Changing an antibody Fv against a Nocardia DUF4254 protein

The target is a DUF4254 domain-containing protein from Nocardia, or possibly one domain of it: MTTGQLPAKHQVLQACRGDHPEDNPLLRCAHELTTLHERRISADRRSADEIDALRASLVRDIDRWITVQLPPAHGAAHVHTETVGAVIDRLAQFTANAYAALASASEWDLWDAWQRLAELAVGYDDLAAEVCAGVRRLPGAS

The starting binder is an antibody Fv: VH: QITLKESGPTLVKPTQTLTLTCTFSGFSLSTSDMVSSWIRQPPGKALEWLALIYSNDGKGNNPSLKSRLTVTKDTSKNQVVLTMTNMDPVDTATYYCARRRFFRSIDYWGQGTLVTVSS VL: DIQMTQSPSSLSTSVGDRVTITCRASQGLVGGLAWYQQKPGKAPKLLIYEDVILQSGVASRFSGSGSGTDFTFTISSLQPEDVATYFCQQHDVFSETFGQGTKLEIK

Predicted structure:
Amino acid sequence: MTTGQLPAKHQVLQACRGDHPEDNPLLRCAHELTTLHERRISADRRSADEIDALRASLVRDIDRWITVQLPPAHGAAHVHTETVGAVIDRLAQFTANAYAALASASEWDLWDAWQRLAELAVGYDDLAAEVCAGVRRLPGAS
Amino acid sequence: QITLKESGPTLVKPTQTLTLTCTFSGFSLSTSDMVSSWIRQPPGKALEWLALIYSNDGKGNNPSLKSRLTVTKDTSKNQVVLTMTNMDPVDTATYYCARRRFFRSIDYWGQGTLVTVSS
Amino acid sequence: DIQMTQSPSSLSTSVGDRVTITCRASQGLVGGLAWYQQKPGKAPKLLIYEDVILQSGVASRFSGSGSGTDFTFTISSLQPEDVATYFCQQHDVFSETFGQGTKLEIK
Repeated sequence: MTTGQLPAKHQVLQACRGDHPEDNPLLRCAHELTTLHERRISADRRSADEIDALRASLVRDIDRWITVQLPPAHGAAHVHTETVGAVIDRLAQFTANAYAALASASEWDLWDAWQRLAELAVGYDDLAAEVCAGVRRLPGAS
Repeated sequence: QITLKESGPTLVKPTQTLTLTCTFSGFSLSTSDMVSSWIRQPPGKALEWLALIYSNDGKGNNPSLKSRLTVTKDTSKNQVVLTMTNMDPVDTATYYCARRRFFRSIDYWGQGTLVTVSS
Repeated sequence: DIQMTQSPSSLSTSVGDRVTITCRASQGLVGGLAWYQQKPGKAPKLLIYEDVILQSGVASRFSGSGSGTDFTFTISSLQPEDVATYFCQQHDVFSETFGQGTKLEIK
């Protein structure tokens, strides 16, 4: 067990798909965010507003949990422009979009969705590694 | 229990067209994130990917064999079909069907069928 | 096309030894890397997927690591039943590519 570590991209993606075996608050929120993004694709304006409020709450929950899990950043650390919670919300969105592209029969949409998701997942791993090492400070960290 | 079964001829003459069928049990090809693949392995050699097909009918073929390969599916029969034209003795191999979910790696393989191309 | 270069092509070592097999992609992978075990006359069996995730029911002595273009498969303590050929594999949205394989034998 590694205390003070963030889940790797493969664990986050697994959770977004509903396949996570671990009881981890970040991974549970990733799953819930993906479900909200799936509902949002066809939502009317009022439902979309309600979904966005729920997503914002889940993003804050992720970021609060991370604050508890990680040591303070080093004094020379750079502040990252997005929180880890915000990046996970985008991973959840791109996961939902990829599944929607499967339904559309558009090979371009599927290719595009796959590329976006895979690239962001690599970016998440880079961010998570730097945050865990204390090289990067998240926005709003005290 | 998910199983995959390859069926078709085990002996084919040069220049003939090979048609192989993969029948899925315990899982439906209509599942939206389903990907089916065909892979072959010449005796004693490496695995070579041939083709894939999505539940939405999106397809990919190995570029080195592209003009020779057609992959189709029949969701009502839970079957995927590979057609390979202009067979040659170098195409002698065990042919596997396999499946994966969209984001995941192949988790189920058929037992394989040896196809010999010989006069 | 993405080429997968796997090394070594064969390996002979002793029970209990640590085994390391590498796989290099010709360019960065967008999707995940998998490792398969194949015993003679059998279909391949998935061991590791998405670079590092152990498939359910696979022994904990197997592991994967790496990122970008360089990936490593490790058996922490070789057992007699691990004699097999091992393949790495990547998939993209419309393609799949296998490494050449590593034949593992026990001295």

The site is mostly helical. Target A98, Y99, L102, L110, W111, W114, L117 and A118 offer a largely hydrophobic surface, while target H10, Q14, R17 and D19 supply polar groups. Numbering runs sequentially along each chain shown, not by an antibody scheme. All structures and binding outcomes here are computed predictions, not measurements. Each trial changes the template, meaning the best design so far.

What happens with heavy-chain F103L, in CDR-H3, where phenylalanine lies against target R17, Y99, W114 and L117? The variant is predicted to bind more tightly and becomes the template. Leucine keeps the same partners, while heavy-chain R104 gains contact with target R17 and light-chain V52 leaves target H10. A smaller hydrophobic side chain may let the loop settle better.

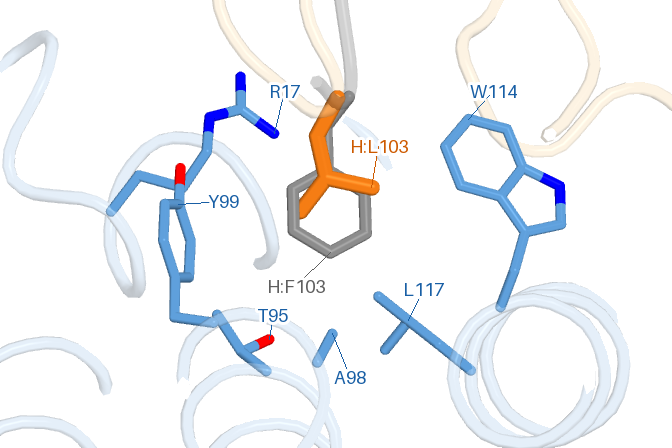
Heavy-chain F103L, with the old side chain gray, the new one orange, and target residues including R17, Y99, W114 and L117 blue. These views use one predicted model apiece and draw its polar contacts as dashes; a bond that most other predictions lack is treated as absent in the text.

Next door, heavy-chain F102 touches target A98, Y99, L102, L110 and W114; how does F102I fare? It is predicted to bind far more weakly, so the template stays. No reliable pose emerges, leaving no contacts to inspect. Isoleucine, shorter and branched near the backbone, probably cannot cover the same surface as the ring.

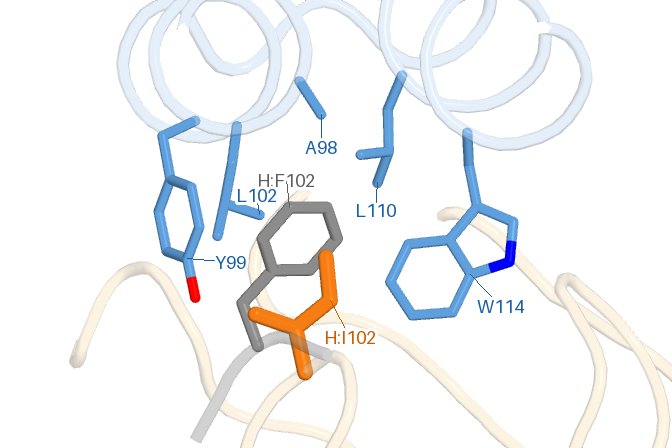
Heavy-chain F102I with target A98, Y99, L102, L110 and W114.

What does light-chain I53T do in CDR-L2, where isoleucine only grazes target Q14? This design is predicted to bind more tightly, and the change is kept. Threonine hydrogen-bonds to target Q14, as light-chain E50 now does too. A small hydroxyl-bearing side chain likely suits the glutamine amide better than a hydrocarbon does.

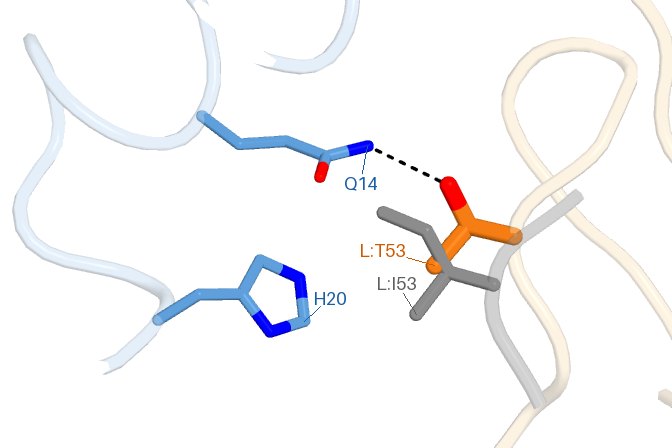
Light-chain I53T with target Q14 and H20.

In CDR-L3, light-chain V93 rests on target L110, W111 and W114; what follows from V93I? Predicted binding is about the same, and the template keeps valine. Isoleucine meets target L110 and W114 but not W111, and heavy-chain F102 loses target W114. The extra carbon seems tolerated without adding anything useful.

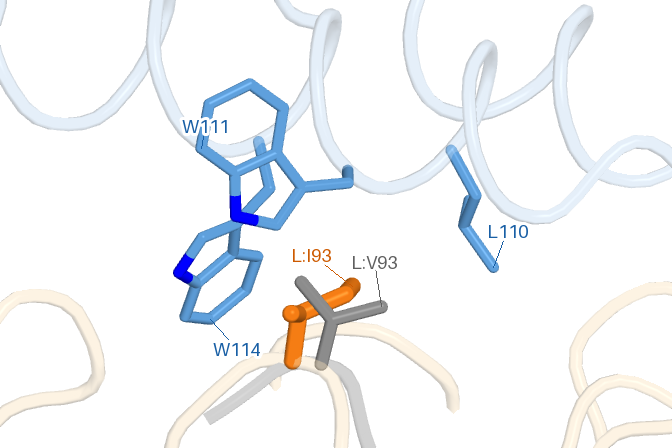
Light-chain V93I with target L110, W111 and W114.

How about heavy-chain F102N, replacing the ring that spans target A98, Y99, L102, L110 and W114? The variant is predicted to bind far more weakly and is set aside. It cannot be placed on the target with confidence, but a small polar amide is plausibly a poor match for this hydrophobic patch.

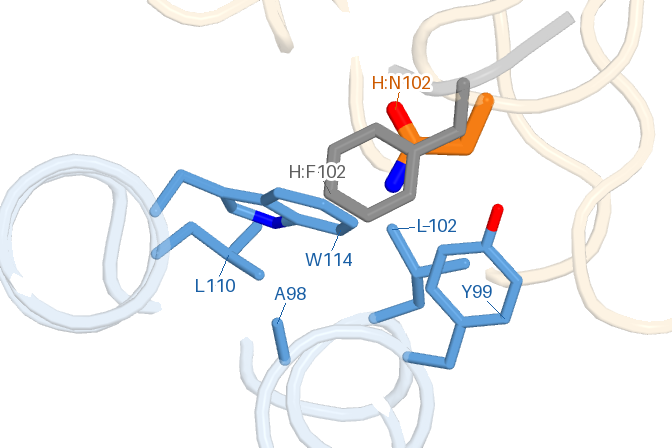
Heavy-chain F102N with target A98, Y99, L102, L110 and W114.

Heavy-chain Y54, in CDR-H2, leans on target L102 and L110; what is the effect of Y54P? With proline, the Fv is predicted to bind more weakly, so tyrosine stays. Proline just brushes target L102 and misses L110. Losing the ring's coverage is the likely cost, though proline may also strain the loop.

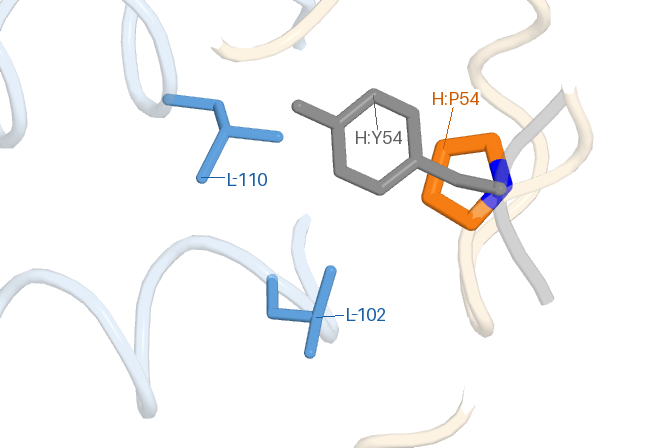
Heavy-chain Y54P with target L102 and L110.

What if heavy-chain F102M puts methionine where phenylalanine meets target A98, Y99, L102, L110 and W114? It is predicted to bind more weakly, and the template is unchanged. Methionine reaches all of these except target L110. Heavy-chain D33 gains contact with target Y99, while heavy-chain R104 loses its hydrogen bond to that tyrosine. A long, flexible hydrophobic chain apparently imitates the ring better than isoleucine or asparagine, but incompletely.

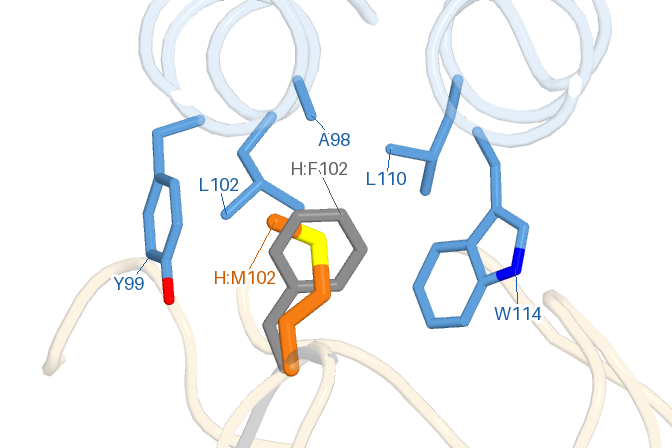
Heavy-chain F102M with target A98, Y99, L102, L110 and W114.

Heavy-chain G58, in CDR-H2, has no consistent contact with the target; what comes of G58L? The result is predicted to bind more tightly and becomes the template. Leucine reaches target A105, E107 and L110, and light-chain V30 picks up target L117. The gain probably comes from covering surface that glycine leaves open.

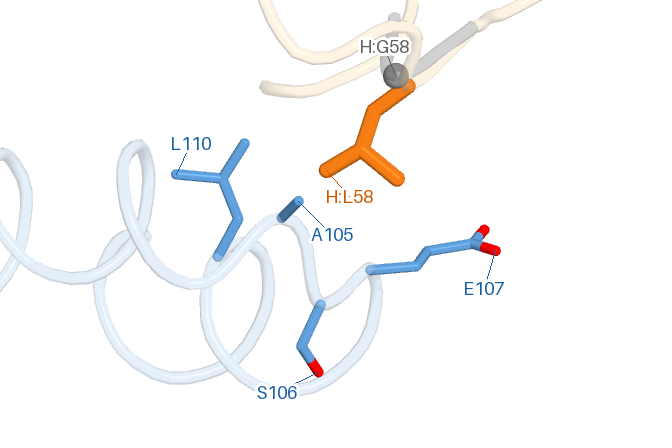
Heavy-chain G58L with target A105, S106, E107 and L110.

How does light-chain G31I play out in CDR-L1, where glycine skims target H10 and W114? Predicted binding stays about level, so glycine remains. Isoleucine contacts target L13, W114, L117 and A118 and makes a backbone hydrogen bond to target K9. Light-chain D51 forms a salt bridge with that lysine, and light-chain L29 and V52 meet target E119 and H10, respectively. However, light-chain V30 loses target W114, L117 and A118, so the gains may largely replace existing contacts.

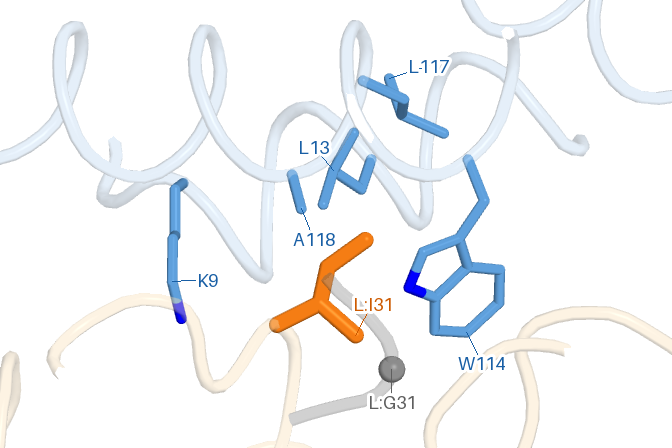
Light-chain G31I, with the old binder laid onto the new pose, beside target K9, L13, W114, L117 and A118.

Light-chain D92, in CDR-L3, hydrogen-bonds to target W114; what does D92M do? The variant is predicted to bind about as tightly and is not adopted. Methionine makes only glancing contact with target W114 and Q115. The lost hydrogen bond may be worth little overall, since aspartate must shed water to form it.

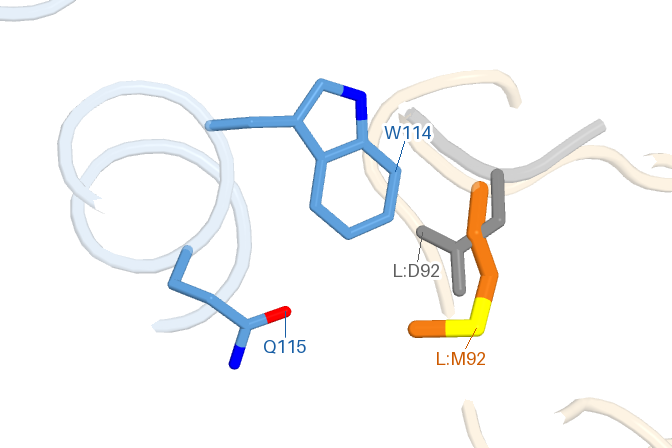
Light-chain D92M with target W114 and Q115.

And light-chain D92I, which replaces the same hydrogen-bond partner of target W114 with a branched side chain? Predicted binding is again similar, and aspartate stays. Isoleucine sits against target W114, while light-chain V30 loses target L117. Nonpolar contact may roughly compensate for what is given up.

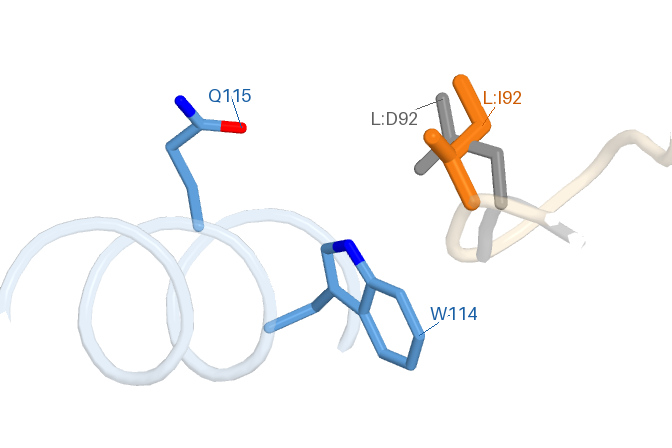
Light-chain D92I with target W114 and Q115.

Where does light-chain D92L land, also removing the aspartate bonded to target W114? It is predicted to bind much like the template, which is retained. Leucine contacts target W114, but heavy-chain L103 and light-chain H91 lose that residue, and light-chain V30 loses target L117. The position appears tolerant, with no net reward for these hydrophobic replacements.

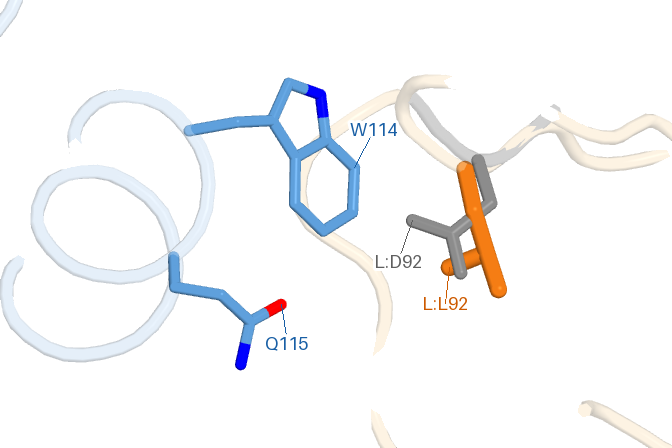
Light-chain D92L with target W114 and Q115.

What happens when light-chain V93F puts a ring where valine touches target L110, W111 and W114? This design is predicted to bind more weakly, so valine is kept. Phenylalanine has the same partners, but heavy-chain L58 loses target L110, light-chain V30 loses target L117, and light-chain D92 no longer hydrogen-bonds to target W114. Since isoleucine is tolerated here, the ring's greater bulk may be displacing other parts of the interface.

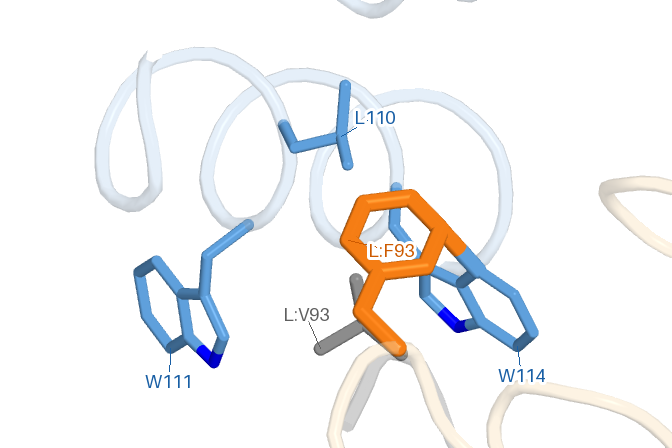
Light-chain V93F with target L110, W111 and W114.

Heavy-chain L58 lies against target A105, E107 and L110; how does L58I compare? Predicted binding is essentially unchanged, and the template keeps leucine. Isoleucine holds the same contacts, although light-chain F94 loses target L110. Either isomer seems able to cover this patch.

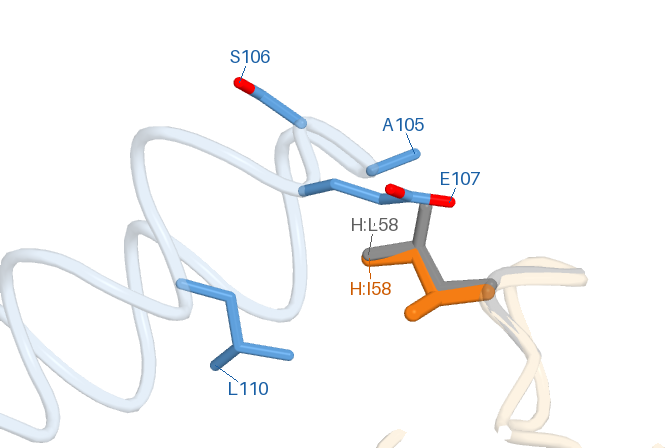
Heavy-chain L58I with target A105, S106, E107 and L110.

The best design carries heavy-chain F103L and G58L with light-chain I53T. Its interface is modelled with confidence, and it is predicted to bind far more tightly than the starting Fv.

Its sequence is: VH: QITLKESGPTLVKPTQTLTLTCTFSGFSLSTSDMVSSWIRQPPGKALEWLALIYSNDLKGNNPSLKSRLTVTKDTSKNQVVLTMTNMDPVDTATYYCARRRFLRSIDYWGQGTLVTVSS VL: DIQMTQSPSSLSTSVGDRVTITCRASQGLVGGLAWYQQKPGKAPKLLIYEDVTLQSGVASRFSGSGSGTDFTFTISSLQPEDVATYFCQQHDVFSETFGQGTKLEIK

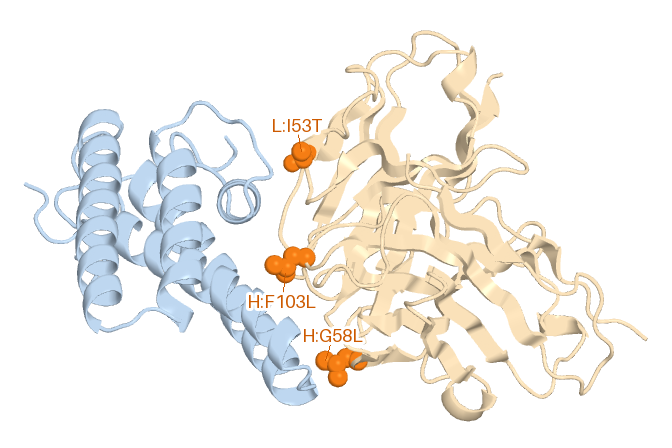
The whole final complex, with the target pale blue, the binder pale orange, and side chains that differ from the start as orange spheres.

Against this target, the predictions favor well-fitted hydrophobic coverage around target L102, L110 and W114. That means phenylalanine at heavy-chain 102, tyrosine at heavy-chain 54, leucine at heavy-chain 103, leucine or isoleucine at heavy-chain 58, and valine or isoleucine at light-chain 93. On the polar side they favor threonine at light-chain 53, bonded to target Q14. The modelled interface also retains salt bridges from light-chain E50 to target R17 and from heavy-chain R104 to target D19, though no trial tests them directly.

The predictions argue against giving up the ring at heavy-chain 102, placing proline at heavy-chain 54, or putting a bulky ring at light-chain 93. Extra hydrophobic bulk at light-chain 31 or 92 brings no predicted gain, so weigh each new contact against those it displaces.